# Mutating a minibinder against a TnsA-like endonuclease

The target is a TnsA-like endonuclease subunit of a heteromeric transposase, or possibly one domain of it. The site combines an exposed strand edge, adjoining loops and a largely nonpolar helix face.

Target sequence: MHYGFGAMRTQVMLLDFDRSVTALACSPVELVWQGRGGRRVGHVPHLLARLSDGSAALVDCAGRGGVSRRLAGRARVMEAAAATVGWHYRIAGPPDPVLAANVRWLASFRHPRHAAGADTDAVAACFERPRPLVEAVREVGDPLAAWPAVFNALWSGVLRADLGRPLHEQTVARVAGAGER

Starting binder, 65 residues: MIDFKDGSEYIIIRFLSDVPIDLNDKIIYVDDYVIIIFFDKNGEVAEIVITPEDRAEEIIEKRKR

Structure prediction before any mutation:
Amino acid sequence: MHYGFGAMRTQVMLLDFDRSVTALACSPVELVWQGRGGRRVGHVPHLLARLSDGSAALVDCAGRGGVSRRLAGRARVMEAAAATVGWHYRIAGPPDPVLAANVRWLASFRHPRHAAGADTDAVAACFERPRPLVEAVREVGDPLAAWPAVFNALWSGVLRADLGRPLHEQTVARVAGAGER
Amino acid sequence: MIDFKDGSEYIIIRFLSDVPIDLNDKIIYVDDYVIIIFFDKNGEVAEIVITPEDRAEEIIEKRKR
């Protein structure tokens, strides 16, 4: 059995950041079936993710070495069982390291107290149009309060930015789901 | 289609989490229950049984007839 503690921890962080994920459980179920020679085989997928559309997914996390032959063989059983109960199954490979680094940085600001120096509505108003983070911070006035609030807004999904590139003060962000007509 | 070349005809799902899981519009609190999925010779689902875990062996043995 191959999965690194770090690989699963990173996937949990990314799913916690994913606004479409409404619930997450580690080691959610054990699937048991009969393998070669009639021997019982068990497998515990790493995660169950509940999605905002009401669906769910079982997720196994593959490490740097990729999907082992053992896991690949078991994936067919996982897929069939998931489908039967209305779930999806997937094997998650290593995430993009830039995305993971950005999300890890934003996770440091996930607690609502980081937005205490600024109103969430006020932060959103600064980004009605796409603009660099630093411009909004300068408008709010106090950088010591503004930066944590902007990062909290990125963590919570109030703001969107391209997390496929390293975050920096010139990163362009915009309020998510702005009611443009 | 599942290919169970080694003769397996069922999968047991044992719930290990306290998180409520919605199955077919019913919320199941999963303590001590399992889901048994039985497959026919073509690998298609033949039957789904939700039962207390301590009855799972009995149900599987009856089906082997």

All structures and outcomes here are model predictions, untested by experiment. Each round mutates the working design, the best binder so far, and is judged against it. Residues belong to the binder unless assigned to the target.

## Round 1: tyrosine in place of Phe15

Q: Phe15, in the binder's first strand, packs against target Val29. Should this be considered a predicted gain-of-binding mutation?

A: No, it is predicted to lose binding and is dropped. No reliable pose emerges. Tyrosine adds only a hydroxyl, which may be costly to bury against a nonpolar surface.

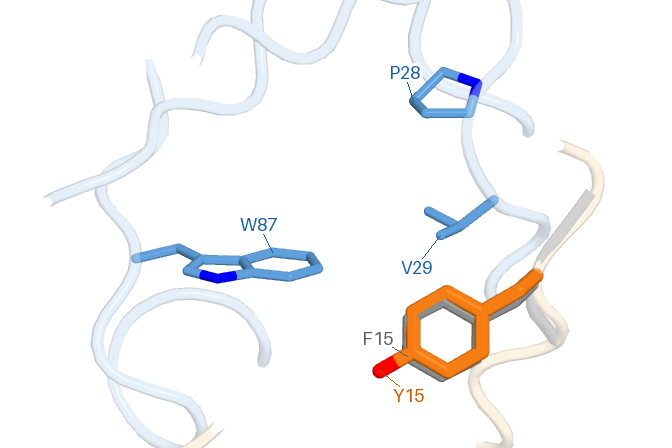
Tyrosine in place of Phe15 near target Pro28, Val29 and Trp87, with the old side chain gray, the new orange and target residues blue. In every panel, a dashed line is a polar contact in that particular model; the discussion ignores those that don't recur across predictions.

## Round 2: isoleucine in place of Arg14, tryptophan in place of Phe15

Q: Arg14 forms a backbone hydrogen bond and a salt bridge with target Glu30, though it lies near the like-charged target Arg40. Phe15 touches target Val29. What do these mutations do to predicted affinity?

A: They reduce it and are discarded. The binder cannot be placed confidently. Isoleucine cannot form the salt bridge, and tryptophan may be too bulky; either could be responsible.

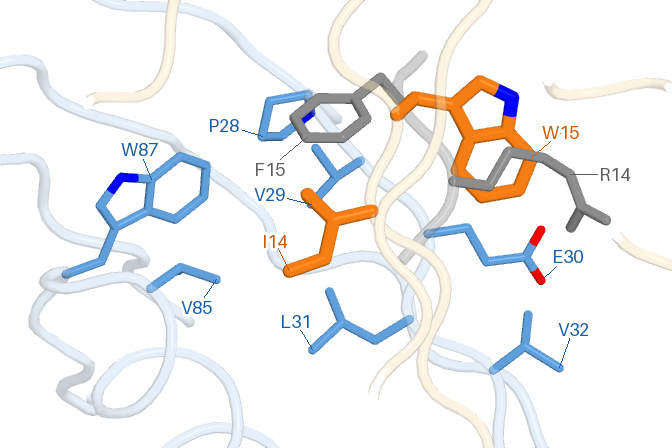
Isoleucine in place of Arg14 and tryptophan in place of Phe15, near target Val29, Glu30 and Trp87.

## Round 3: glutamate in place of Ser17

Q: Ser17, in a loop, grazes target Ala25 and Pro28. Is this mutation predicted to harm or help the complex?

A: It helps, and joins the working design. Glu17 only brushes target Cys26, Ser27 and Pro28, but the binder shifts. Glu9 gains a backbone hydrogen bond to target Gln34, and Tyr10 meets target Val32 and Trp33, while Ser8 and Ile11 lose some packing. The benefit may come from this repositioning.

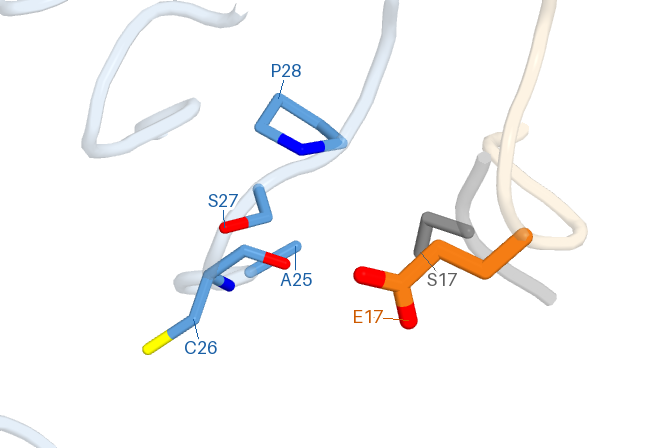
Glutamate in place of Ser17, near target Ala25, Cys26, Ser27 and Pro28.

## Round 4: isoleucine in place of Ser8, valine in place of Ile11

Q: Loop residue Ser8 skims target Gln34, and Ile11, in the first strand, rests on target Trp33. A colleague expects weaker binding. Do the predictions agree?

A: Yes, and the pair is dropped. Val11 keeps its contact, while Ile8 only grazes target Gln34 and Val77. Despite new helix contacts elsewhere, Glu9 loses its hydrogen bond and Tyr10 leaves target Val32, suggesting a looser strand pairing.

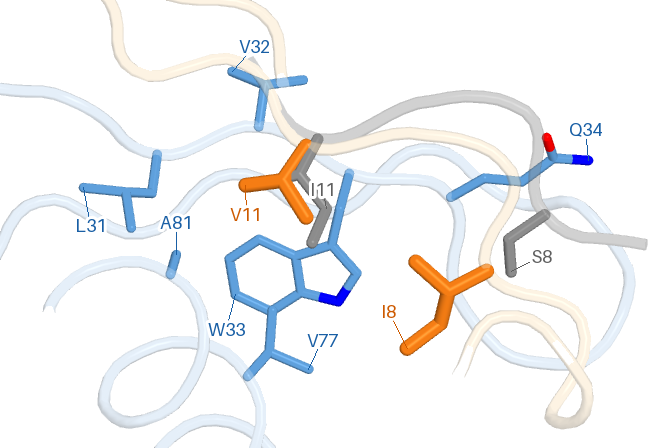
Isoleucine in place of Ser8 and valine in place of Ile11, near target Trp33, Gln34 and Val77.

## Round 5: tyrosine in place of Phe15, proline in place of Ile48

Q: Phe15 now touches target Val29 and Trp87, and Ile48, in the fifth strand, touches target Val85. Is this variant predicted to gain binding?

A: No, it loses heavily and is set aside, with no dependable pose. Tyr15 is already unfavorable alone, and proline, lacking a backbone NH, may also disrupt the binder's sheet.

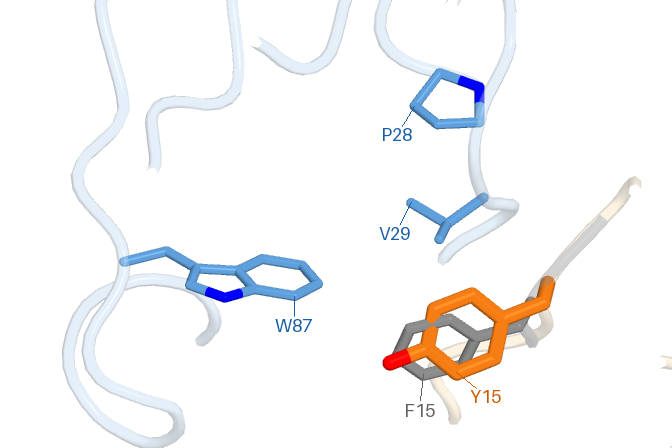
Tyrosine in place of Phe15, near target Pro28, Val29 and Trp87.

## Round 6: leucine in place of Arg14, tyrosine in place of Leu16, leucine in place of Ile21

Q: Arg14 pairs with target Glu30. Loop residue Leu16 bonds to the backbone of target Pro28 and packs against target Pro28, Val29, Glu30 and Val44. Ile21, in the second strand, touches target Val85 and Trp87. What happens to predicted affinity?

A: It falls sharply, and none is kept. The pose becomes uncertain. Removing the salt bridge while reshaping two nonpolar contacts probably disturbs too much, but the individual effects are unknown.

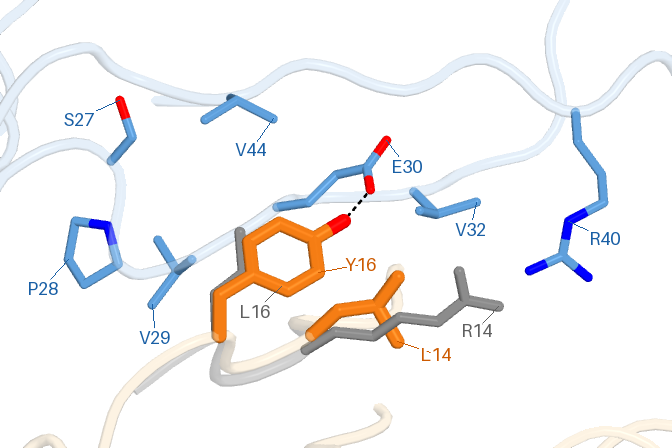
Leucine in place of Arg14 and tyrosine in place of Leu16, near target Pro28, Val29, Glu30 and Val44.

## Round 7: glutamine in place of Ile2, tyrosine in place of Arg14

Q: Ile2, in the opening loop, lies on target Ala80 and Thr84, while Arg14 pairs with target Glu30. Are these mutations harmful or helpful in the model?

A: Harmful, so both are dropped. The binder shifts, and Gln2 moves to target Arg76. Tyr14 keeps the backbone bond and touches target Val32, but the new packing may not repay the lost salt bridge and nonpolar Ile2 contacts.

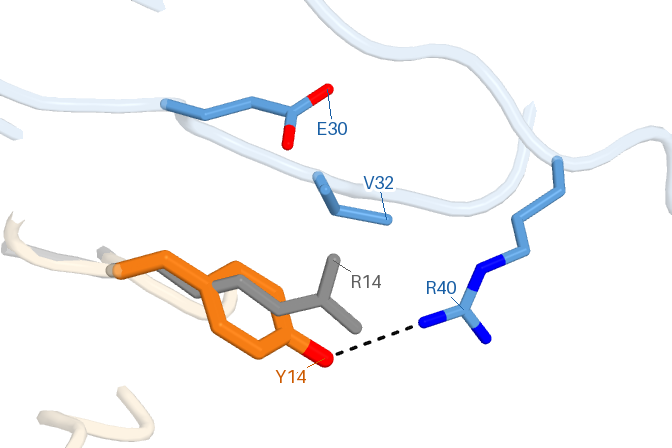
Tyrosine in place of Arg14, near target Glu30, Val32 and Arg40.

## Round 8: tryptophan in place of Tyr10, glutamate in place of Tyr33

Q: Tyr10, in the first strand, covers target Val32, Trp33 and Gln34; loop residue Tyr33 touches target Thr84. Is a colleague right that predicted binding weakens?

A: Yes, and the working design stays unchanged. Trp10 keeps those contacts and adds target Arg40, but Glu33 scarcely reaches target Thr84. Replacing a ring with a charge beside the helix may outweigh the added contact.

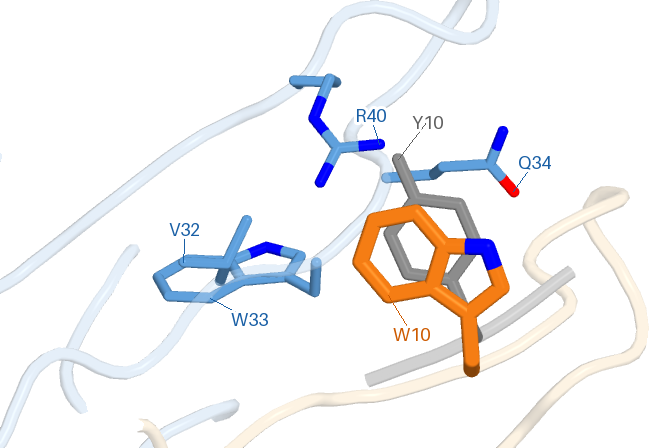
Tryptophan in place of Tyr10, near target Val32, Trp33, Gln34 and Arg40.

## Round 9: valine in place of Ile2, serine in place of Lys5

Q: Ile2 touches target Ala80 and Thr84; Lys5, in the same loop, has no lasting target contact. Should this count as a predicted gain in binding?

A: Yes, and both enter the working design. Val2 retains only target Ala80, Ser5 makes no steady contact, and Leu16 loses its packing against target Glu30. The contacts do not explain the improvement.

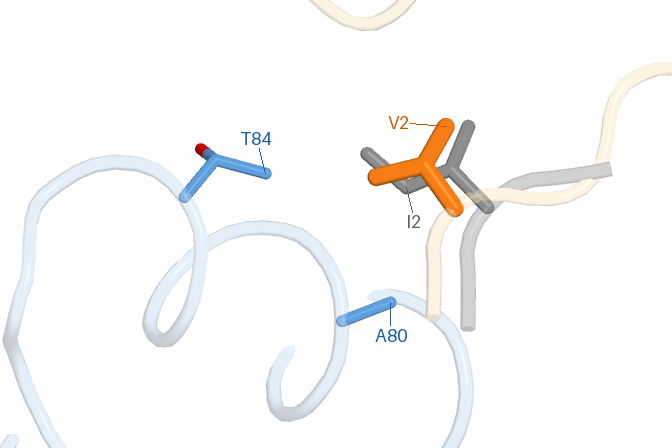
Valine in place of Ile2, near target Ala80 and Thr84.

## Round 10: aspartate in place of Glu9, glutamate in place of Ile12

Q: In the first strand, Glu9 and Ile12 make backbone hydrogen bonds to target Gln34 and Val32, respectively. How does predicted affinity respond?

A: It drops steeply, and both are discarded. No convincing pose remains. Backbone bonds need a well-formed strand, and both replacements favor strands less than the originals, which may undo the pairing.

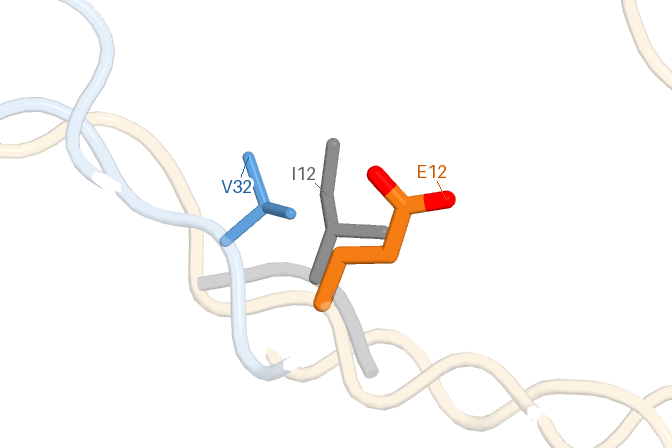
Glutamate in place of Ile12, near target Val32.

## Round 11: aspartate in place of Glu9, glutamate in place of Leu16, alanine in place of Ile48

Q: Glu9 bonds to target Gln34, Leu16 nestles against target Pro28, Val29 and Val44, and Ile48 grazes target Val85. Do the predictions find this harmful or helpful?

A: Very harmful; nothing is kept, and the binder has no reliable placement. Glu16 would put a charge into a nonpolar patch near target Glu30, a plausible cause, though the other mutations may contribute.

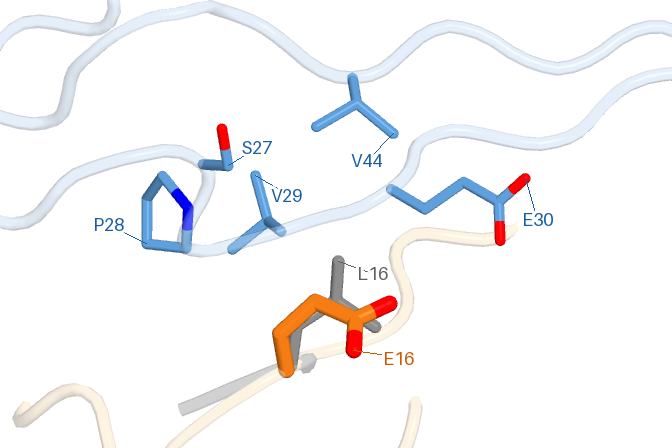
Glutamate in place of Leu16, near target Pro28, Val29, Glu30 and Val44.

## Round 12: leucine in place of Phe15, arginine in place of Leu23, valine in place of Ile50

Q: Phe15 touches target Val29 and Trp87. Leu23, in the second strand, meets target Val85, and Ile50, in the fifth, meets target Ala81 and Thr84. Does this variant bind more poorly in the model, as a colleague suspects?

A: Yes, far more poorly, and it is dropped. Its pose is unresolved. Two nonpolar side chains shrink and a third becomes charged, probably eroding the hydrophobic interface.

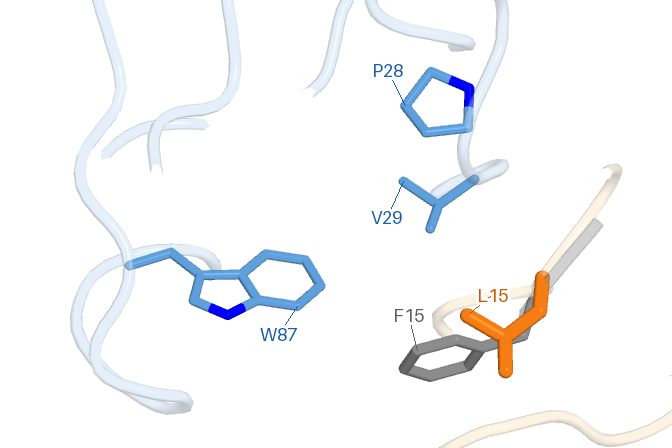
Leucine in place of Phe15, near target Pro28, Val29 and Trp87.

## Round 13: valine in place of Ile11, glycine in place of Asp31, valine in place of Ile35

Q: Ile11 touches target Trp33 and Val77, loop residue Asp31 has no steady target contact, and Ile35, in the fourth strand, brushes target Thr84. Is a gain in binding predicted?

A: Yes, and all three enter the working design. Val11 packs against target Leu31, Val35 grazes target Val85, and Gly31 stays clear. Pro20 and Asp22 gain backbone hydrogen bonds to target Trp87 and Val85, respectively, and Ile13 reaches target Val85. These gains may outweigh losses at Glu9 and Tyr10. Val11 also appears in round 4's weaker variant, so it cannot simply take the credit.

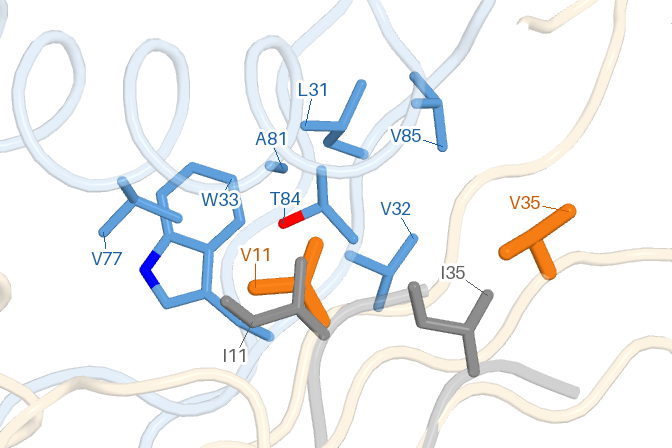
Valine in place of both Ile11 and Ile35, near target Leu31, Trp33, Val77, Thr84 and Val85.

## Round 14: serine in place of Tyr10, leucine in place of Glu17

Q: Tyr10 rests on target Gln34. Glu17 now packs against target Ala25 and Pro28, bonding to the latter's backbone. What does this pair do to predicted affinity?

A: It reduces it greatly and is discarded. Leu17 holds target Pro28 but not Ala25, and Ser10 only skims the target strand. The binder shifts, and Val19, Pro20 and Ile21 lose contacts around target Val85 and Trp87, which may explain the decline.

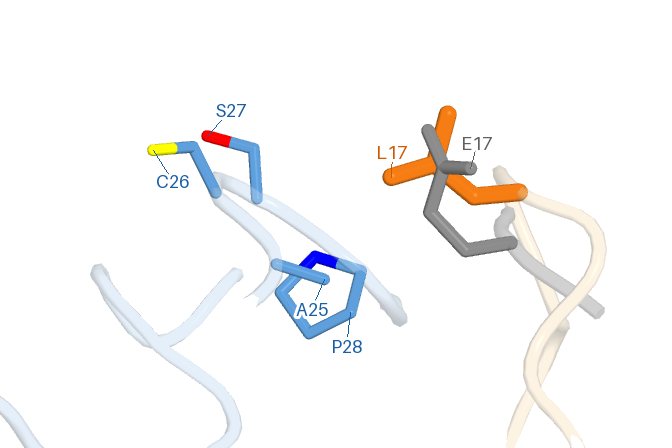
Leucine in place of Glu17, near target Ala25, Cys26, Ser27 and Pro28.

## Round 15: threonine in place of Leu16, valine in place of Ile21, glutamine in place of Phe39

Q: Leu16 packs against target Ser27, Pro28, Val29 and Val44, and Ile21 against target Val85 and Trp87. Phe39, in the fourth strand, touches target Ala80. Is the predicted effect harmful or helpful?

A: Strongly harmful, so none is kept. In a shifted pose, Thr16 trades packing for hydrogen bonds to the target backbone at Ser27 and Pro28. Val21 keeps only target Trp87, and Gln39 disengages. The new bonds apparently cannot replace so much nonpolar contact.

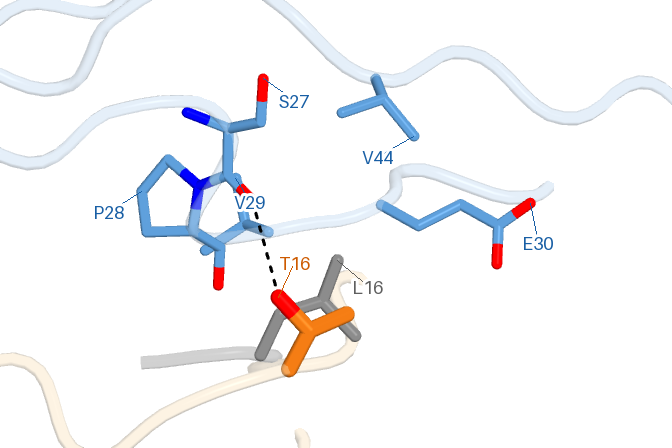
Threonine in place of Leu16, near target Ser27, Pro28, Val29 and Val44.

## Round 16: serine in place of Tyr10

Q: Tyr10 rests on target Gln34. A colleague thinks this mutation alone weakens predicted binding. Is that so?

A: Yes, greatly, and it is dropped. Ser10 only brushes target Val32, Trp33 and Gln34. The binder shifts, losing contacts at Leu16, Glu17 and Val19, so the ring probably steadies the whole pose. This mutation could suffice to explain round 14.

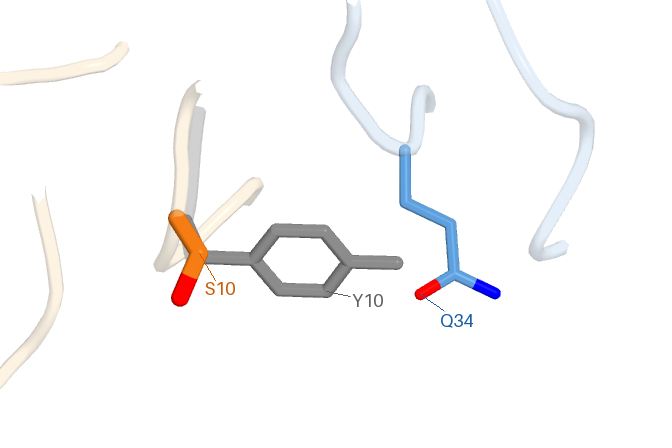
Serine in place of Tyr10, near target Gln34.

## Round 17: tryptophan in place of Asp3

Q: Asp3, in the opening loop, forms a salt bridge with target Arg36. Should this be considered a predicted gain-of-binding mutation?

A: No, it brings a large predicted loss and is discarded. Trp3 packs against target Val77 and Ala80, but the salt bridge disappears and the binder shifts, pulling Tyr10 off target Gln34 and Glu17 off target Pro28. The charge pair seems more valuable than the added bulk.

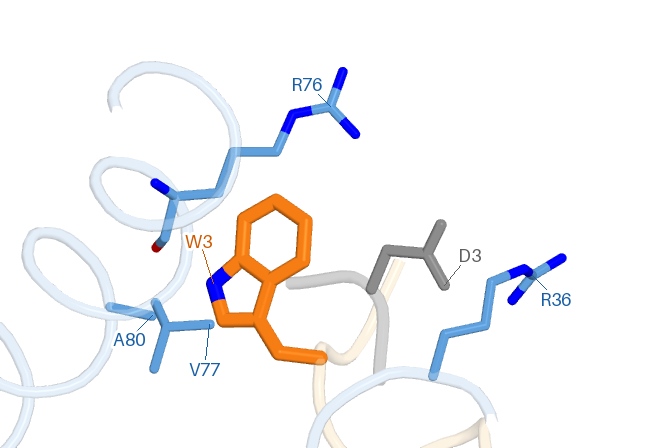
Tryptophan in place of Asp3, near target Arg36, Val77 and Ala80.

## The final design

The best design comes from round 13 and carries Val2, Ser5, Val11, Glu17, Gly31 and Val35. It has a confidently modelled interface and is predicted to bind far better than the starting binder.

Final sequence: MVDFSDGSEYVIIRFLEDVPIDLNDKIIYVGDYVVIIFFDKNGEVAEIVITPEDRAEEIIEKRKR

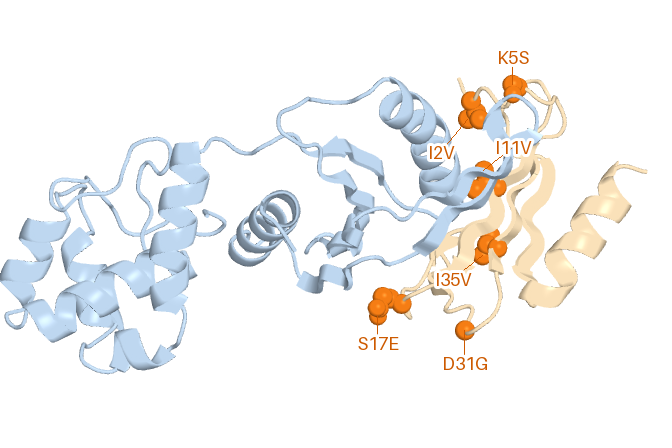
The final complex, with the target pale blue, the binder pale orange and side chains that differ from the start as orange spheres.

## What this target wants

The predictions favor a binder that pairs with the target's strand edge, with backbone bonds from Ile12, Arg14 and Leu16 to target Val32, Glu30 and Pro28. Pro20 and Asp22 add backbone bonds at target Trp87 and Val85.

They favor phenylalanine at position 15 against target Val29 and Trp87, leucine at 16 by target Val44, and nonpolar residues at 13, 21 and 23 around target Val85. Val2, Ile37 and Phe39 cover the target helix. Several of these preferences rest on combined mutations or contacts alone.

Around this core, they favor tyrosine at 10 on target Gln34, glutamate at 17 by target Pro28, aspartate at 3 facing target Arg36 and, less certainly, arginine at 14 facing target Glu30. They argue against putting polar groups in the nonpolar core, weakening the first strand, shrinking Tyr10 to serine or trading salt bridges for bulk.